Engineer: A lone tryptophan sits on a helix at the binding site of our target, a SUI1 domain-containing protein.

The target sequence is MKNNDWKDRLGVMYSTNPDFQYNTGNEEEEDTLPKEKQQLRISLDKRNRGGKAVTLVTGFRGTTEDMEALGKFLKVKCGVGGSAKDGEIIVQGDLRQKVLEILQKEGYVKSRII

The starting minibinder, 70 residues long, is GFNYAYRMYLKVEVVEEDDLSEEDRVDILDLAFNLKEDVYDNSELISDEEFEEFEEAYDEFLDKFYEKFQ

Backbone model:
């Protein structure tokens, strides 16, 4: 039986990354476009000081829940962390080609690296 | 505040002790990523020693994570 015990042990860290209770996302959201109509754009961003890069996936049109699900799917397939917020999916590392291949295989046929 | 390296070593302990689902693995990777981002955003406010200790802890976390879960 899994009880998310590790989240409790890290609770201090969890509480310093807030927003799991905020309601700013309660407004109406557009319906999620079918995969073949999504125009996802994949780019590289070197955000951190160590020269380590992230792969950005932008252009998702749909609900926040569906964007977060896509973000989670990509992170699981890539085996890395990141985030999904503010209309952007972030995947740690330069994984532009891998992300493109995954997206195209999943039906996001208009995806491209920019 | 809390030592950044200590906070990362708590995540190392989770990796060593727990059998994480694929979903939980991503969640802990996200927490580690966000802590790293916070350290870099505040790097001018911490000592070189604390920053280096954090980087060592972060590298150890990644090594143990991928060694265990591949």
């Amino acid at each position: 039986m899994k009880n998310n015990d590790w989240k409790d042990r890290l609770g201090v860290m969890y509480s310093t990354n807030p927003d799991f209770q905020y309601n700013t996302g309660n407004e109406e959201e557009e319906d999620t476009l079918p995969k073949e109509k999504q125009q996802l754009r994949i780019s590289l961003d070197k955000r951190n000081r160590g020269g380590k890069a992230v792969t950005l996936v932008t252009g998702f049109r749909g609900t926040t829940e569906d964007m977060e699900a896509l973000g989670k799917f990509l992170k699981v397939k890539c085996g890395v962390g990141g985030s999904a917020k503010d209309g952007e999916i972030i995947v740690q590392g330069d994984l532009r080609q891998k992300v493109l291949e995954i997206l195209q295989k999943e039906g996001y046929v208009k995806s491209r690296i920019i | 505040g809390f030592n950044y390296a200590y906070r990362m070593y708590l995540k190392v302990e989770v990796v060593e002790e727990d059998d994480l689902s694929e979903e939980d693995r991503v969640d802990i990777l996200d927490l580690a990523f966000n802590l790293k981002e916070d350290v870099y955003d505040n790097s001018e406010l911490i000592s070189d020693e604390e920053f280096e200790e954090f980087e060592e802890a972060y590298d150890e976390f990644l090594d143990k994570f991928y060694e265990k879960f591949q």

Analyst: That tryptophan is target W6, which lies against the binder's first two helices. Every structure and binding effect here is computed, and none is measured.

Engineer: If we make D18E/E23Y/L45Y in the binder, do we lose affinity?

Analyst: No, we gain predicted affinity, and this becomes the parent sequence, on which further mutations are made. In the binder's loop, the longer E18 keeps the salt bridge to target R9 and reaches target W6, though it nears the like-charged target D5. On helix 2, Y23 gives up polar bonds to target K72 but rests against target K72 and V76. Position 45 makes no lasting contact. Added packing may explain the gain, but no mutation is isolated.

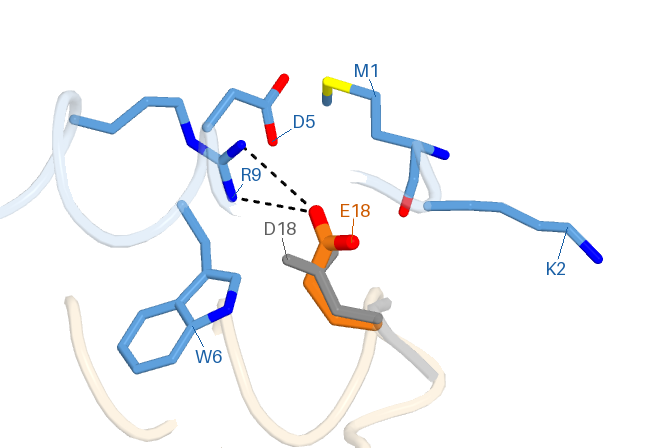
D18E is shown near target D5, W6 and R9, with the old side chain gray, the new one orange and target residues blue. These views use one predicted model apiece and draw its polar contacts as dashes; the text counts only contacts that most of the models share.

Engineer: What is the impact of Y6H/L29Y/F33Y on binding strength?

Analyst: Predicted strength decreases sharply, with no reliable placement of the binder. In the parent sequence, Y6 is off the interface, L29 touches target V80, and F33 nestles among target V54, G82, I90 and Q92. Those largely nonpolar surfaces may accommodate tyrosine hydroxyls poorly.

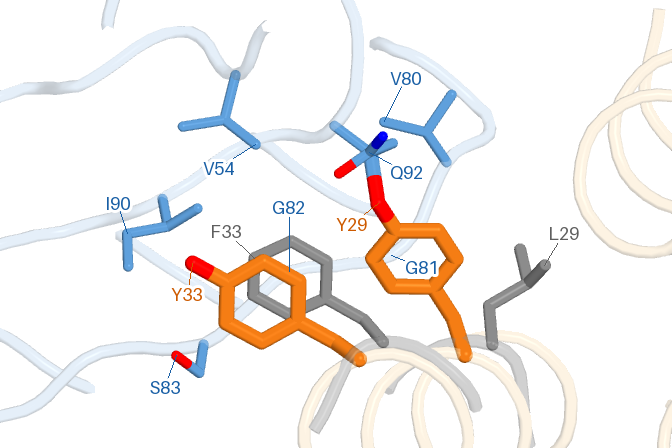
F33Y and L29Y appear with target V54, V80, I90 and Q92.

Engineer: Is R7F/E22L/E37G predicted to strengthen or weaken binding?

Analyst: To weaken it, leaving the new contacts uncertain. Binder R7 has no steady partner, while E22 lies against target V76 and E37 pairs with target R49. Glycine removes that side chain and may also loosen helix 2.

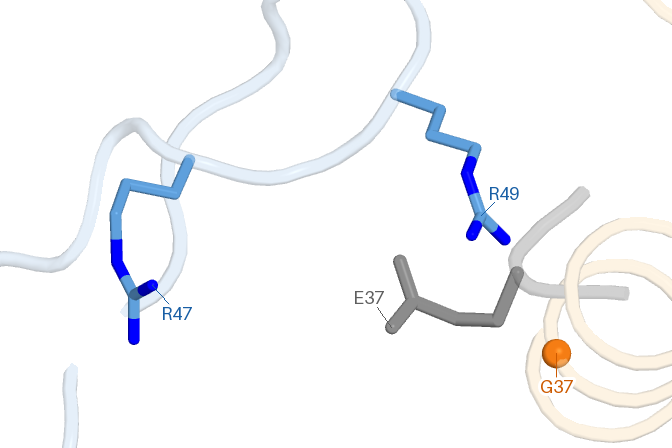
E37G is shown beside target R47 and R49.

Engineer: Do we lose affinity with E37I alone?

Analyst: Yes, predicted affinity falls, and no dependable pose emerges. Isoleucine cannot form the salt bridge to target R49, and in this parent sequence nothing appears to compensate.

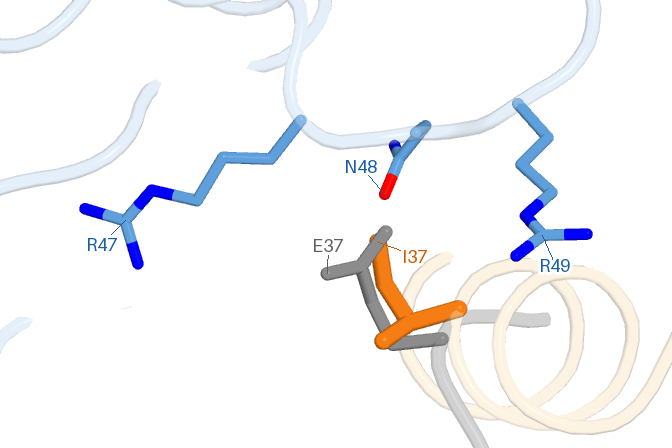
E37I is drawn with target R47, N48 and R49.

Engineer: How does F2W/Y23D/V26W/D30Y affect binding strength?

Analyst: Computed strength drops steeply, and the binder cannot be placed with confidence. Binder F2 has no stable contact, but Y23, V26 and D30 together cover the target helix carrying K72, K75 and V76. Tryptophan may crowd that surface, and Y30 cannot keep the salt bridge to target K75.

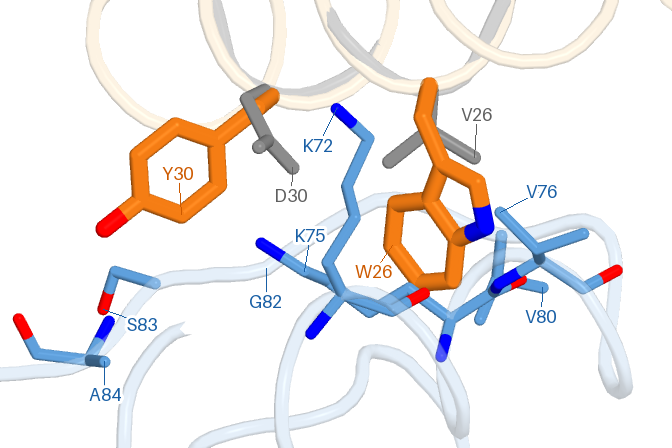
D30Y and V26W are laid onto the parent sequence's pose near target K72, K75 and V76.

Engineer: Should D30N by itself strengthen or weaken binding?

Analyst: It is predicted to weaken it greatly, with no trustworthy pose. Binder D30 pairs with target K75 and hydrogen-bonds to the backbone of target G82. Asparagine is nearly the same size but neutral, which suggests that the charge matters.

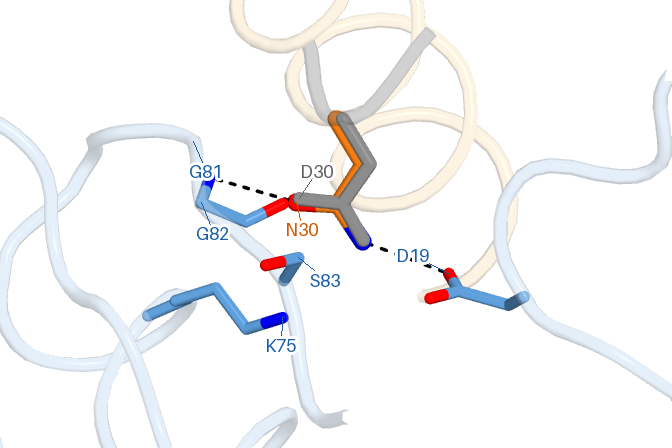
D30N appears beside target K75 and G82.

Engineer: If the next step is Y6K/K11F/F69Y, does affinity suffer?

Analyst: Yes, modelled affinity falls. On helix 1, F11 keeps target L10 and adds target M13, while positions 6 and 69 stay off the interface. Other contacts form, including a salt bridge from binder E13 to target R9, but Y23 loses target V76 and Y40 loses target R49. Those losses may outweigh the gains.

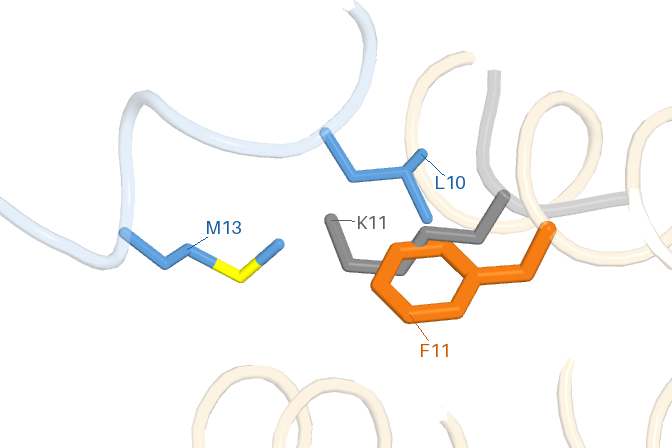
K11F is shown with target L10 and M13.

Engineer: What does E18D/D24S/F33R/Y66K do to binding strength?

Analyst: Predicted strength decreases severely, and the bound arrangement is unresolved. The mutations shorten E18, remove the D24 charge that pairs with target K7, and replace the Y66 hydrogen-bonded to the target G79 backbone. R33 also brings a charge toward target V54 and I90, which is probably costly, though the effects cannot be separated.

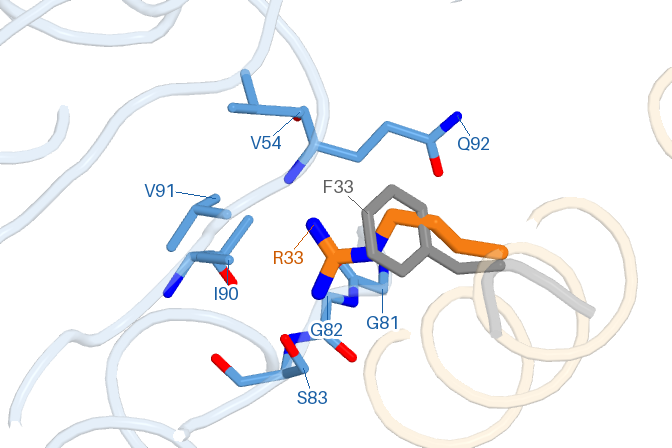
F33R is overlaid on the parent sequence's pose among target V54, G82, I90 and Q92.

Engineer: Is K36Q expected to strengthen or weaken binding?

Analyst: It is predicted to strengthen it, so Q36 joins the parent sequence. On helix 2, K36 only grazes target K52, and Q36 brushes target K52 and Q92. Meanwhile binder E55 gains a salt bridge to target K52. Removing a nearby positive charge plausibly frees that lysine to pair.

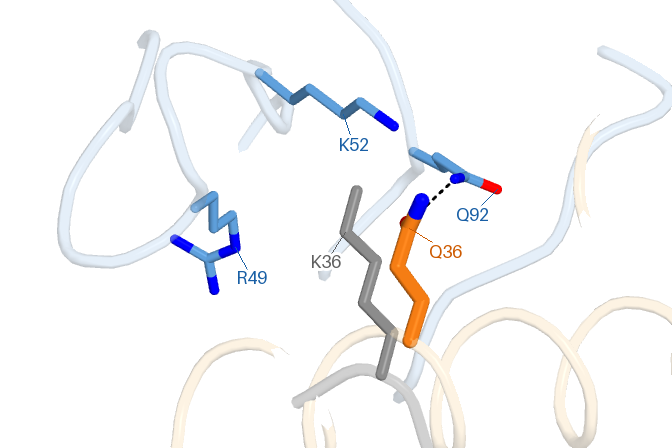
K36Q is drawn near target R49, K52 and Q92.

Engineer: Does G1S/R7F/K11F cost us affinity?

Analyst: Yes, computed affinity falls. Binder S1 stays clear of the target, F7 and F11 both reach target M13, and L31 meets target Y14. However, binder D27 loses its packing and salt bridge with target K7, so the added nonpolar contact seems a poor trade.

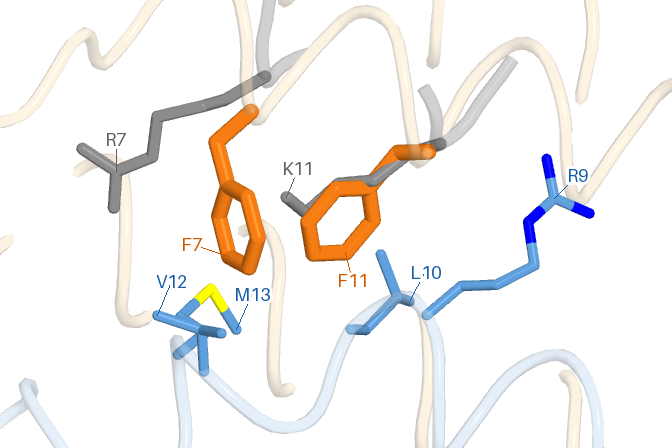
K11F and R7F appear with target L10 and M13.

Engineer: Identify the impact of V14T/D30E/Y66E on binding strength.

Analyst: It decreases greatly in the prediction, and no pose is convincing. T14 puts a hydroxyl where valine meets target W6 and L10, and E66 replaces the hydrogen-bond donor to target G79. E30 keeps its charge but may be too long to fit between target K75 and G82. Any of these could contribute.

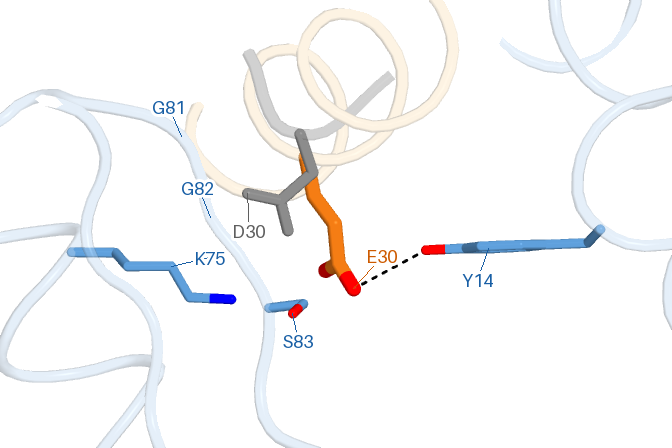
D30E is shown near target Y14, K75 and G82.

Engineer: Would L10H/E18R/D27E strengthen or weaken binding?

Analyst: It is predicted to weaken it. Binder position 10 remains peripheral. R18 pairs with target D5 but now faces target R9 with a like charge. E27 keeps the salt bridge to target K7, yet loses the one to target K72 and its packing on target W6 and K7, hinting that the shorter acid fits better.

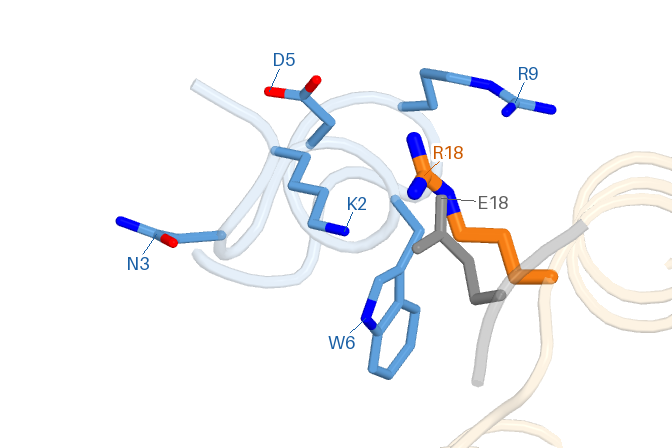
E18R is drawn with target D5, W6 and R9.

Engineer: If we make G1S/I28L/E37I/L62E, do we lose affinity?

Analyst: No, we gain predicted affinity, and this becomes the parent sequence. Binder S1 has no steady contact, L28 still rests on target W6, and E62 skims target Q92. I37 loses the salt bridge to target R49 but stays against it, while binder F33 and Q36 now pack on that arginine and Q36 hydrogen-bonds to it. Since E37I alone is unfavorable with K36 present, Q36 may be replacing the lost polar partner, though this step isolates no mutation.

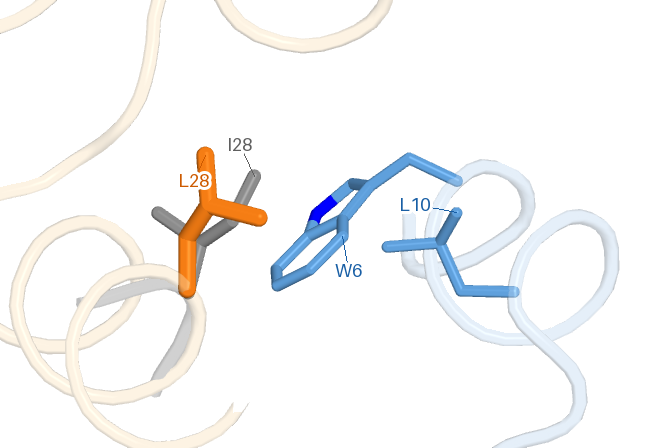
I28L appears beside target W6 and L10.

Engineer: How does binding strength respond to E18K/L28W/D30L/Y58Q?

Analyst: Modelled strength decreases sharply, with the binder's position in doubt. K18 and L30 cannot keep the salt bridges to target R9 and K75. W28 may crowd target W6, and Q58 may miss the hydrogen bond that tyrosine makes from helix 3 to target Q92.

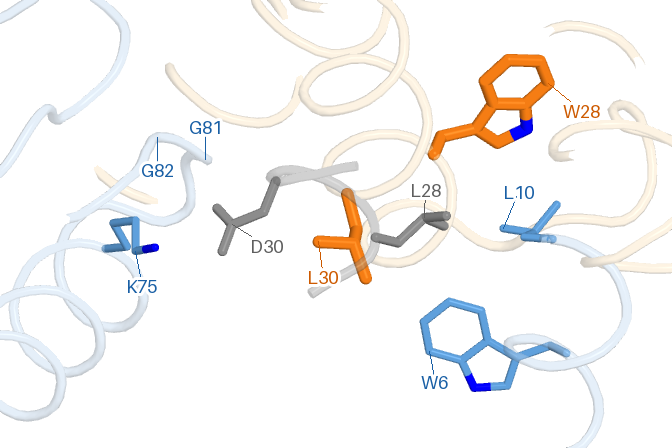
D30L and L28W are laid onto the parent sequence's pose near target W6, L10, K75 and G82.

Engineer: Is V39A predicted to strengthen or weaken binding?

Analyst: To weaken it. Neither side chain steadily touches the target, yet binder Q36 loses packing on target R49, and binder Y40 and E55 lose their bonds to target K52. Valine perhaps helps hold this stretch of helix 2 in position.

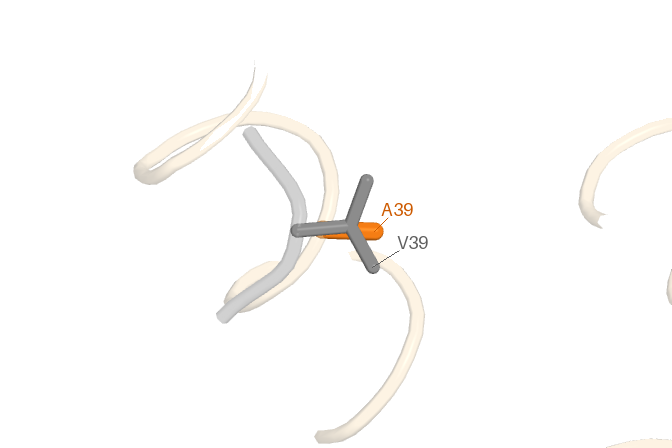
V39A is shown with no target residue close enough to draw.

Engineer: Do we lose affinity with L10K in the binder?

Analyst: No, predicted affinity is about the same, and the parent sequence stays. The leucine only grazes target R9 and L10, and the lysine grazes just target L10, so this edge position apparently contributes little.

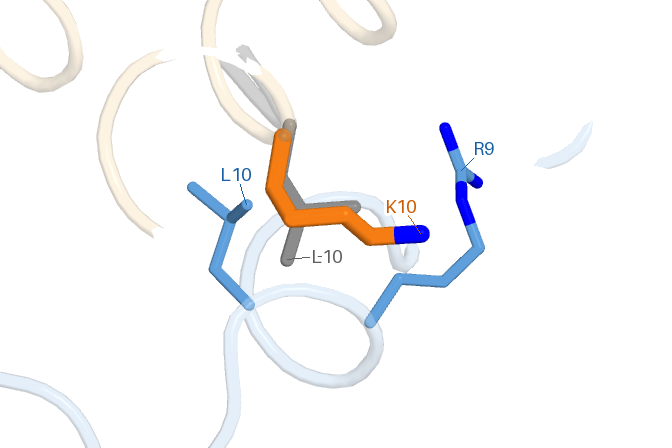
Binder L10K appears with target R9 and L10.

Engineer: Which design comes out best overall?

Analyst: The one carrying G1S/D18E/E23Y/I28L/K36Q/E37I/L45Y/L62E. It is predicted to bind far better than the start, with a confidently modelled interface.

Its sequence is SFNYAYRMYLKVEVVEEEDLSEYDRVDLLDLAFNLQIDVYDNSEYISDEEFEEFEEAYDEFEDKFYEKFQ

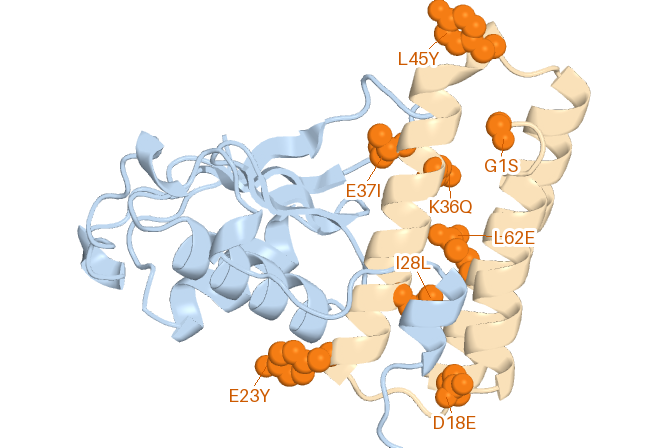
The whole final complex is shown with the target pale blue, the binder pale orange and side chains that differ from the start as orange spheres.

Engineer: What does this target want from a binder?

Analyst: The predictions favor an interface carried mainly by helix 2, with nonpolar packing flanked by acids. Aliphatic V14, L20 and L28 surround target W6, V26 and L29 meet target V76 and V80, and F33 lies on target V54 and I90. Among the acids, E18 pairs with target R9, D27 with target K7 and K72, and D30, the best supported, with target K75.

Around target R49 and K52, they favor neutral, polar Q36, along with Y40, acidic E55 and a supporting V39. I37 looks acceptable when target R49 has another polar partner. On helix 3, Y58 and Y66 supply hydrogen bonds to target Q92 and G79.

The predictions argue against neutralizing binder D30, shrinking V39 or keeping lysine at 36. Less certainly, because those mutations come in groups, they disfavor polar replacements for F33, positive charge at 18, longer acids at 27 and 30, and bulky aromatics at 11, 26 and 28.